A loop tryptophan, flanked by a leucine and a proline, marked the site addressed on a metallophosphoesterase family protein from Deinococcus. Nearby lay two loop glycines and a helical surface rich in alanine and leucine. The binder was a 114-residue nanobody. All structures and binding effects described here were computed, and none was measured experimentally.

Target sequence, possibly one domain of the protein: MRVAVISDVHGNAFALEAVLRDIRAAAPDLTVNLGDQVEGSADPARALSMQAELARGGALEVRGNNEEKLWPGGRRSPLSLSYGAWLTANTDPALLARVAALPLTARAGELLAFHGTPDRAWDSLL

Starting nanobody: QVQLVETGGGLVQPGGSLRLSCTASGFTSDDYLLTWYRQAPGKQRELVAVIVSSTGVSNYTDSVRGRFTISRDNTKNMVYLQMNSLKPEDTAVYYCNVLFRNSWGQGTQVTVSS

Here is the predicted structure of the unmutated complex.
Amino acid sequence: MRVAVISDVHGNAFALEAVLRDIRAAAPDLTVNLGDQVEGSADPARALSMQAELARGGALEVRGNNEEKLWPGGRRSPLSLSYGAWLTANTDPALLARVAALPLTARAGELLAFHGTPDRAWDSLL
Amino acid sequence: QVQLVETGGGLVQPGGSLRLSCTASGFTSDDYLLTWYRQAPGKQRELVAVIVSSTGVSNYTDSVRGRFTISRDNTKNMVYLQMNSLKPEDTAVYYCNVLFRNSWGQGTQVTVSS
């Protein structure tokens, strides 16, 4: 089984477009998105839409620490306030509702996907 | 300023149901993502459900999908969480909120035990 892994798109639809071309050429059996889909200004609405289409096509997804910043009272509140208002005004709110509810871990067979550690998106491995 | 007050918690047996209510006032014409969170003893606060205030589009975490329903009534400034098929692991203080807000209310305690 061949697995393509993407992570930390951070709203960069331009980079994501190039990565998706490479993924299509490689023809993997499964794509996994390790999160941090938000928190960038290049084109976050388009980047979120493209990642939603990957998920509809069967890609696994987990949340990163930047998805948790969407939650109220998060660790990085100053970034959340200004960026959150701008993002809500400029992005389909259904896409935000989708990423806000992403799971901490995802599983396919023996594969376990997570961002930081299986217990916390903010943890560093090792 | 948005004001959010949670009610409707209580003690319930496994398999039971509760309906939580959230009075949500101070909204402007801006679109909001209204949310329910919970915090179990010794755990971090976690998202349970989210609803887009203008369209009613909703989403849930996997642990509650199919058992819990978030809804809203914009004419009454209310957000609800209907909780069915309750399990002991659903025991927590439940909070309503809005994405990107920096404060929390008192919450409402839900206890599921025999």

Residues were numbered sequentially along each chain, without an antibody numbering scheme. In the starting model, binder Y37, L47 and L99 met the target tryptophan, W71, while binder L33, V50, V52 and N59 lay along the target helix spanning P93 to A101. Each trial mutated the template, meaning the best nanobody so far, and was compared with it.

Trial 1 introduced V50W in CDR2, and the predicted binding outlook was strongly negative. Valine had rested against target A97, whereas the tryptophan variant could not be placed reliably. An alanine lets a partner approach the helix closely, so there was probably too little room for an indole ring.

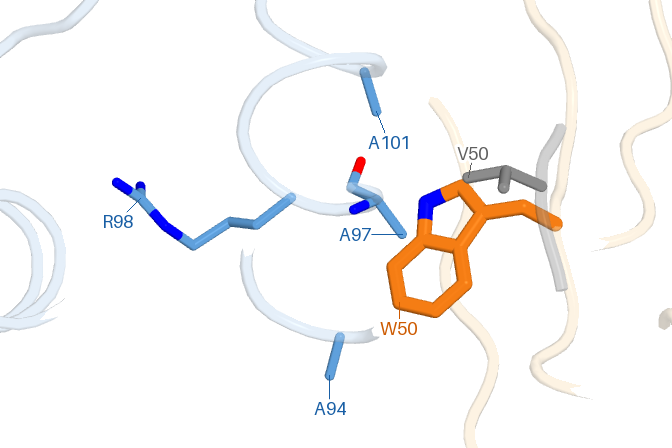
Binder V50W near target A94, A97, R98 and A101, with the old side chain gray, the new one orange and target residues blue. Throughout, dashed lines are the polar contacts of just the one model drawn; the discussion ignores those that don't recur across predictions.

In trial 2, the computed verdict on D31F in CDR1 was reduced binding. The aspartate had only grazed target T88 and P93, and with phenylalanine no dependable binding geometry emerged. A large aromatic ring may have been hard to accommodate even at this edge of the interface.

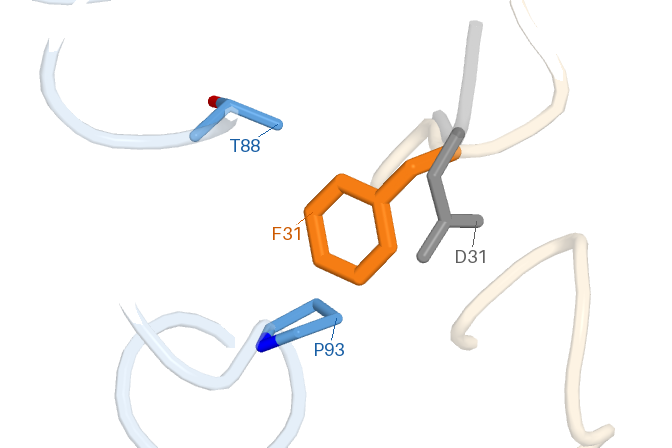
Binder D31F, laid onto the earlier design's pose, beside target T88 and P93.

Trial 3 combined F100R and R101L in CDR3, and this binder was expected to bind less avidly than the template. F100 had contacted target L70 and G84 and shared a backbone hydrogen bond with L70, while R101 had scarcely reached target P72 and G73. The variant's placement was uncertain. Bringing a charge to a nonpolar contact was a plausible cause, but neither mutation was tested alone.

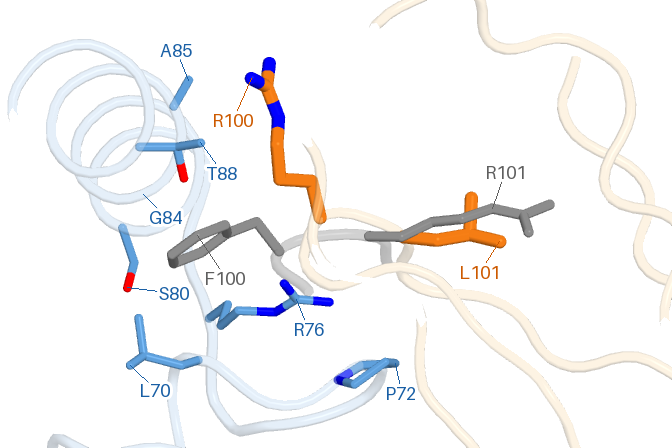
Binder F100R and R101L with target residues including L70, P72, R76 and G84.

For L99R in CDR3, trial 4, the modelled outlook was strongly unfavorable. Leucine had nestled against target L70 and W71, and the arginine variant found no well-defined position. These hydrophobic neighbors would presumably offer little compensation for stripping water from a charged group.

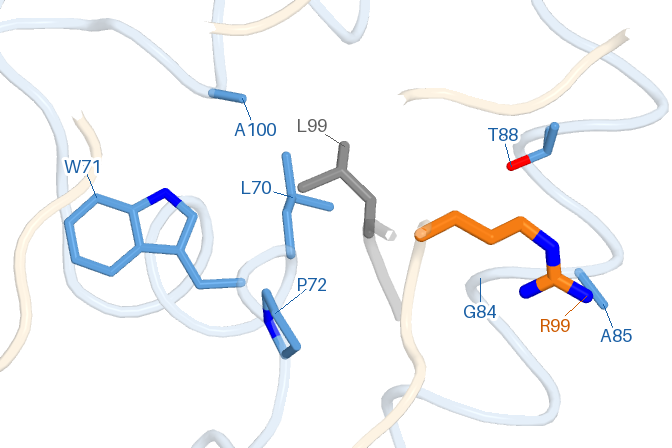
Binder L99R, superposed on the earlier design's pose, near target L70, W71, P72 and A100.

Trial 5 paired F100Y with R101V, and the predicted verdict was weaker binding. The variant gave no trustworthy complex in which to follow the former contacts of F100 with target L70 and G84. Tyrosine kept the ring but added a hydroxyl that may have been costly to bury, although the β-branched valine could equally have disturbed CDR3.

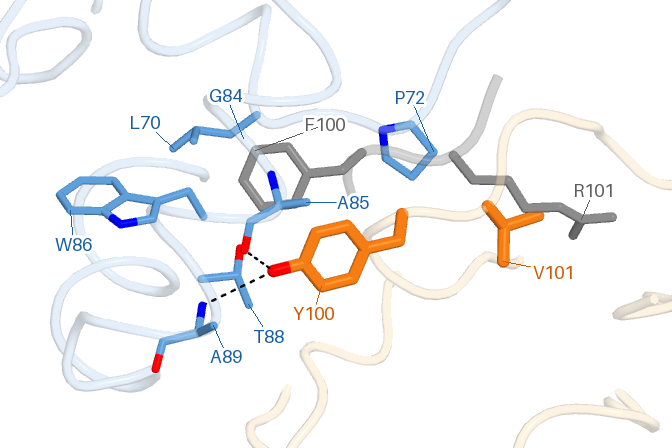
Binder F100Y and R101V with target residues including L70, P72, G84 and T88.

With L33Q in CDR1, the trial 6 binder was predicted to hold the target less tightly than the template did. Leucine had covered a nonpolar patch formed by target P93, L96 and A97, and glutamine left the docking unresolved. Its amide probably suited these hydrocarbon side chains poorly.

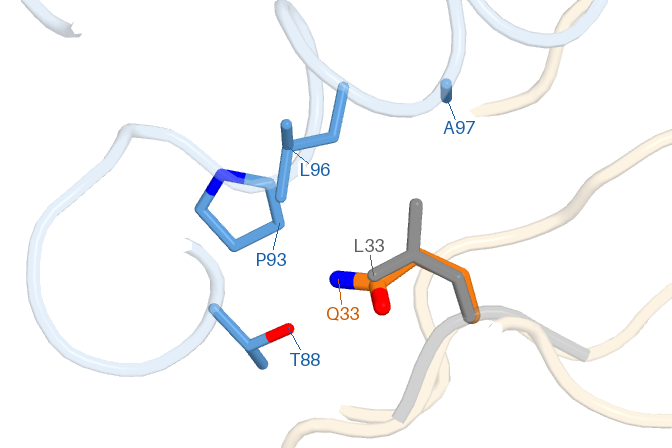
Binder L33Q beside target T88, P93, L96 and A97.

Trial 7 tested L33T, for which the computed outlook was negative. Again, no reliable arrangement replaced the leucine's contacts with target P93, L96 and A97. Threonine is shorter and more polar than leucine, and together with glutamine it suggested that this patch called for a hydrophobic side chain of adequate reach.

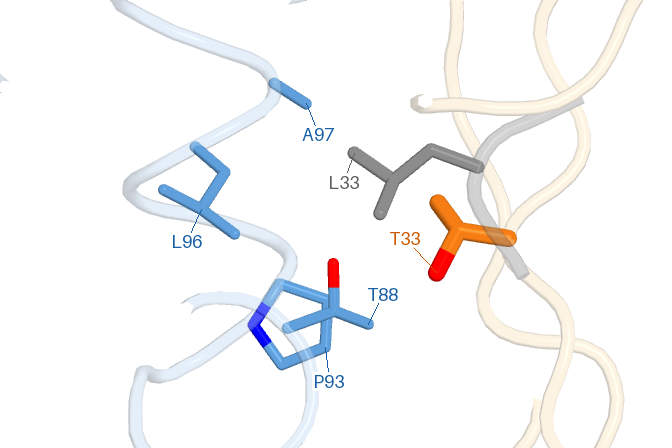
Binder L33T beside target T88, P93, L96 and A97.

In trial 8, the modelled verdict on N59L in CDR2 was sharply reduced binding. Asparagine had lain against target A101, and the leucine variant had no settled orientation. That contact alone did not explain the loss, though the small, flat amide may have fitted where a bulkier nonpolar group could not.

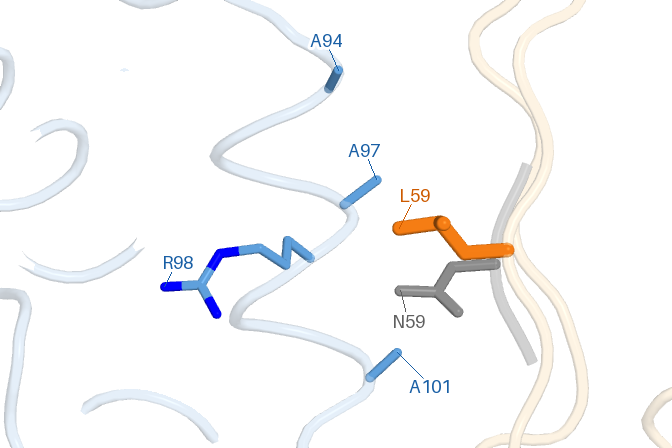
Binder N59L near target A94, A97, R98 and A101.

The trial 9 binder carried D31T in CDR1 and was expected to bind more avidly than the template. Where aspartate had merely brushed target T88 and P93, threonine sat against P93. Binder L33 lost its contact with that proline, but binder L47 reached target A100, binder V57 reached target A94, and binder N59 formed a hydrogen bond to the backbone of target A97. A small, uncharged residue may have let the nanobody settle along the helix better than either aspartate or phenylalanine did. D31T was carried forward.

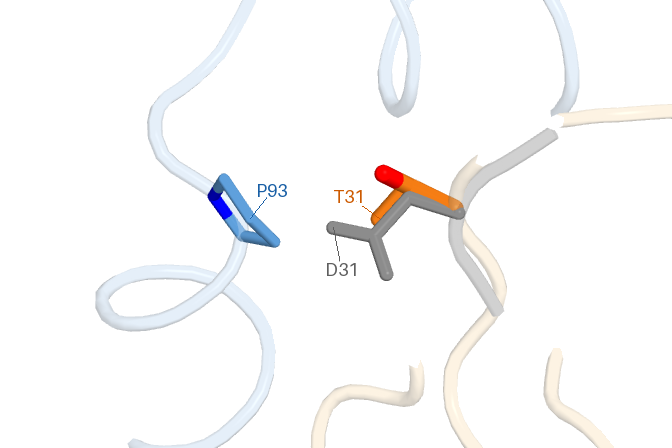
Binder D31T next to target P93.

Trial 10 introduced N97D at the base of CDR3, and the predicted outlook was positive. Both residues touched target P72, so the contact changes lay elsewhere. Binder R45 gained a hydrogen bond to the P72 backbone, while binder Y37 and W104 lost their contacts with target W71 and P72, respectively. The framework appeared to have shifted against the target loop, but the contacts did not show why a negative charge helped. N97D joined D31T in the template.

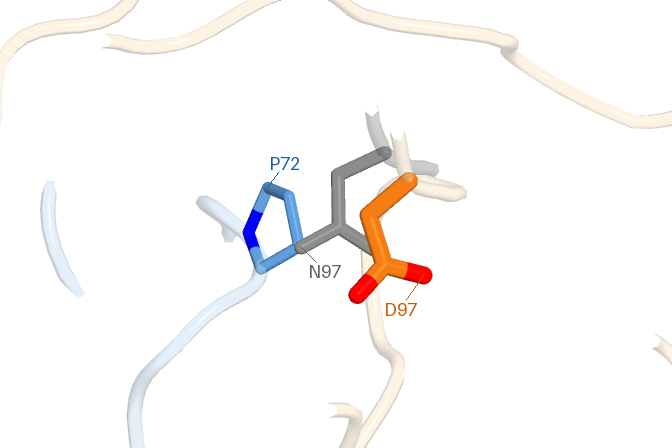
Binder N97D next to target P72.

Trial 11 combined T35V in CDR1 with N102Y in CDR3, and the computed verdict was diminished binding. Valine turned a marginal approach to target P72 into a packing contact. In the template, however, N102 had touched target R75, R76 and L81 and hydrogen-bonded to the R76 backbone, whereas tyrosine only lay against G74 and R76. Losing that bond may have outweighed the added packing, although the two effects were not separated.

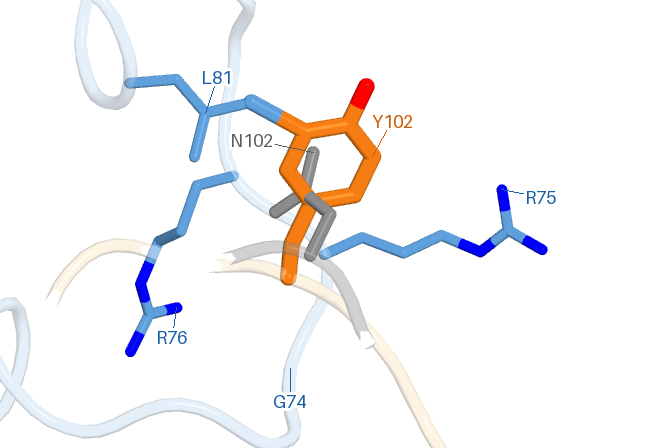
Binder N102Y with target G74, R75, R76 and L81.

In trial 12, the L99Y binder was predicted to bind far less avidly than the template. Tyrosine kept the leucine's contacts with target L70 and A100 but lost W71. The backbone hydrogen bond between binder F100 and target L70 also disappeared, as did the contact of binder N102 with target R75, although binder W104 reached target G73. The larger ring probably displaced CDR3. Taken with L99R, this suggested that both size and hydrophobicity mattered here.

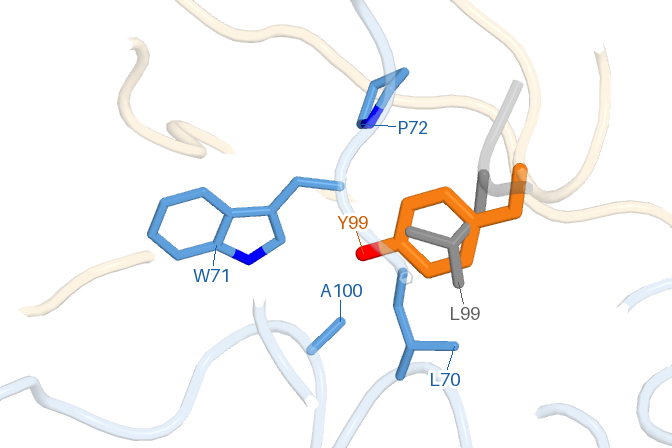
Binder L99Y with target L70, W71, P72 and A100.

Trial 13 brought D97S and F100M together in CDR3, with a favorable modelled outlook. Serine preserved the contact with target P72, which therefore did not require a negative charge. Methionine retained the phenylalanine's contacts with target L70, G84 and L87 and the backbone bond to L70. It also touched target R76 and hydrogen-bonded to it through its own backbone. A flexible nonpolar chain may have followed this surface better than a rigid ring, but the gain could be assigned only to the pair. Binder W104 also acquired contacts with target G73 and G74. Both mutations entered the template.

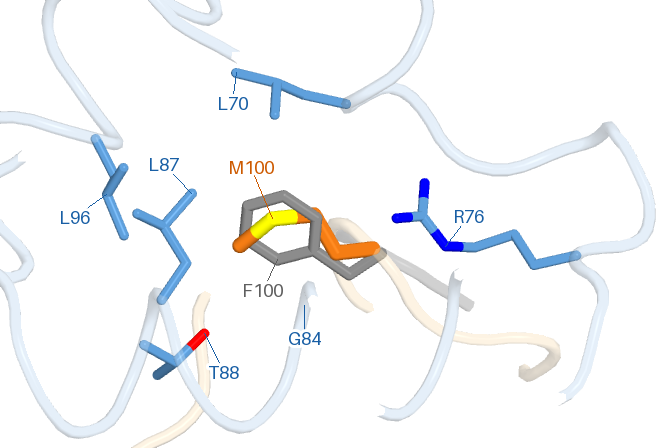
Binder F100M with target residues including L70, R76, G84 and L87.

In trial 14, the predicted verdict on L33T with the reversion M100F was greatly reduced binding. Threonine made no persistent contact where leucine had spanned target P93, L96 and A97. Phenylalanine kept target L70 and G84 but lost R76 and L87. Elsewhere, binder N59 lost its bond to target A97, and binder Y37 and N102 parted from target G73 and R75, respectively. L33T had already been unfavorable alone on an earlier template, but both mutations may have contributed here.

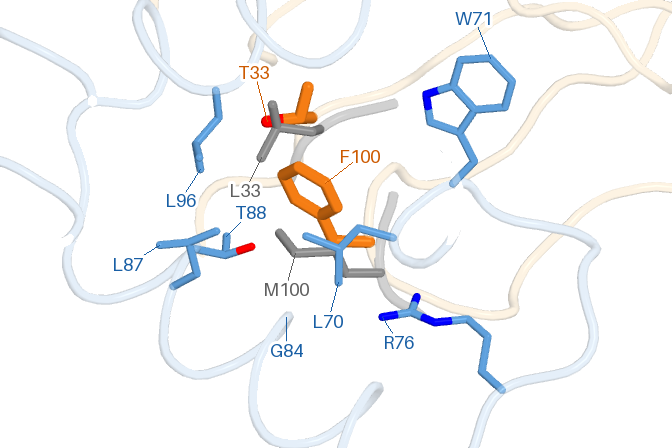
Binder M100F and L33T with target residues including L70, R76, G84, L87 and L96.

With T35D in CDR1, the trial 15 binder was expected to bind much more weakly than the template. Threonine had made only glancing contact with target P72, and the aspartate variant could not be positioned with any certainty. So slight a contact did not account for the loss, but a carboxylate may have been buried without a partner.

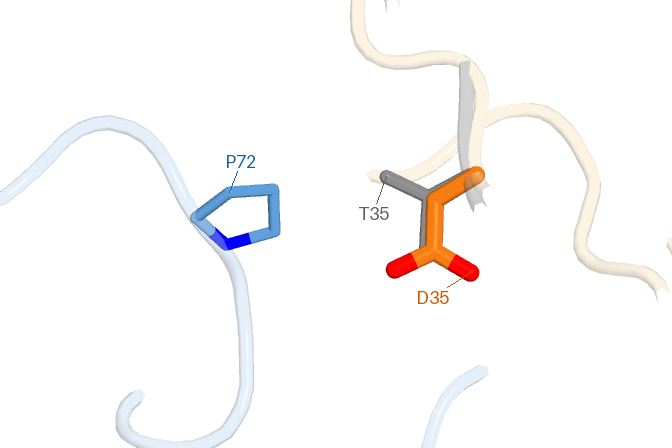
Binder T35D, overlaid on the earlier design's pose, near target P72.

Trial 16 tested V98P in CDR3, and the computed outlook was neutral. Valine and proline alike barely reached target P72, suggesting that this side chain contributed little directly and that the backbone tolerated proline's constraint. The template kept valine.

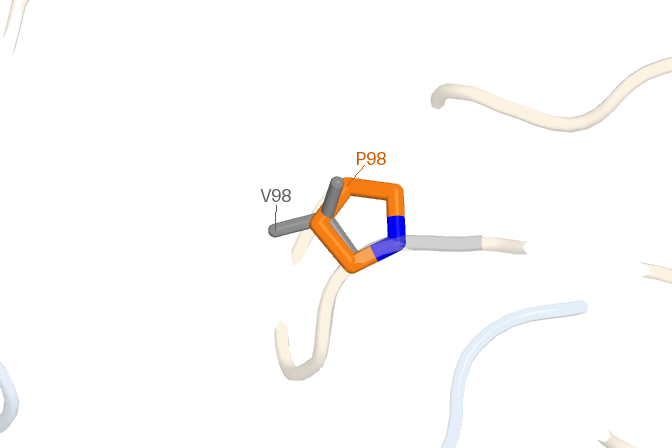
Binder V98P, with no target residue close enough to be drawn.

Trial 17 paired L33M in CDR1 with L99G in CDR3, and the modelled verdict was severely reduced binding. L33 had engaged target P93, L96 and A97, and L99 had engaged target L70, W71 and A100. No credible complex emerged for the variant. Glycine probably left a gap beside W71 and loosened CDR3, although a contribution from methionine could not be excluded.

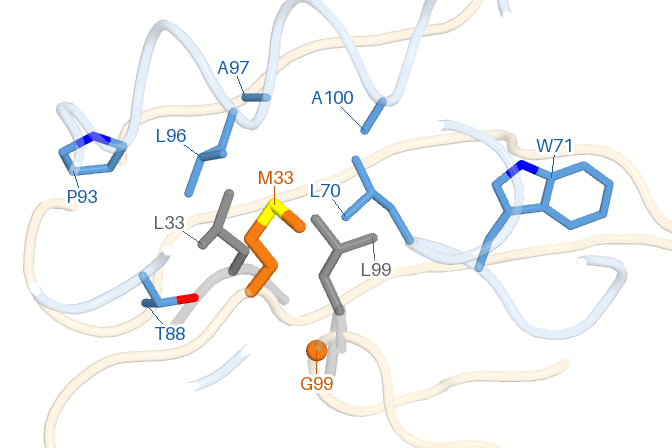
Binder L33M and L99G with target residues including L70, W71, P93, L96, A97 and A100.

The best design overall came from trial 13 and differed from the start by D31T, N97S and F100M. Its interface was modelled with confidence, and its predicted binding was far better than that of the starting nanobody.

Final nanobody: QVQLVETGGGLVQPGGSLRLSCTASGFTSDTYLLTWYRQAPGKQRELVAVIVSSTGVSNYTDSVRGRFTISRDNTKNMVYLQMNSLKPEDTAVYYCSVLMRNSWGQGTQVTVSS

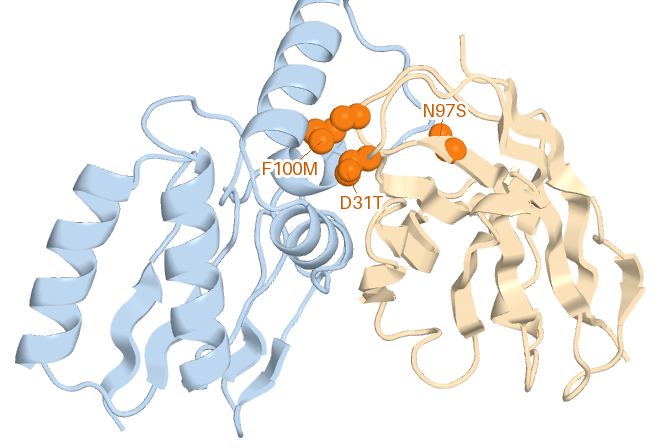
The whole final complex, with the target pale blue, the binder pale orange and the side chains changed by D31T, N97S and F100M as orange spheres.

The predictions favored a binder that met this target with closely fitting aliphatic side chains: leucine at binder position 99 against target L70, W71 and A100, leucine at 33 against target P93, L96 and A97, and a compact valine at 50 over target A97. They also favored a small, uncharged threonine at binder position 31 and, as a pair, serine at 97 with a flexible methionine at 100. Framework residues Y37, R45, L47 and W104 of the binder lined the target loop from W71 to G74. Hydrogen bonds went mainly to the target backbone, from binder R45, N59, M100 and N102, which supported keeping the small amides at 59 and 102. The binder changes disfavored individually were aromatic bulk at 31, 50 or 99, polar residues at 33, aspartate at 35, arginine at 99 and leucine at 59.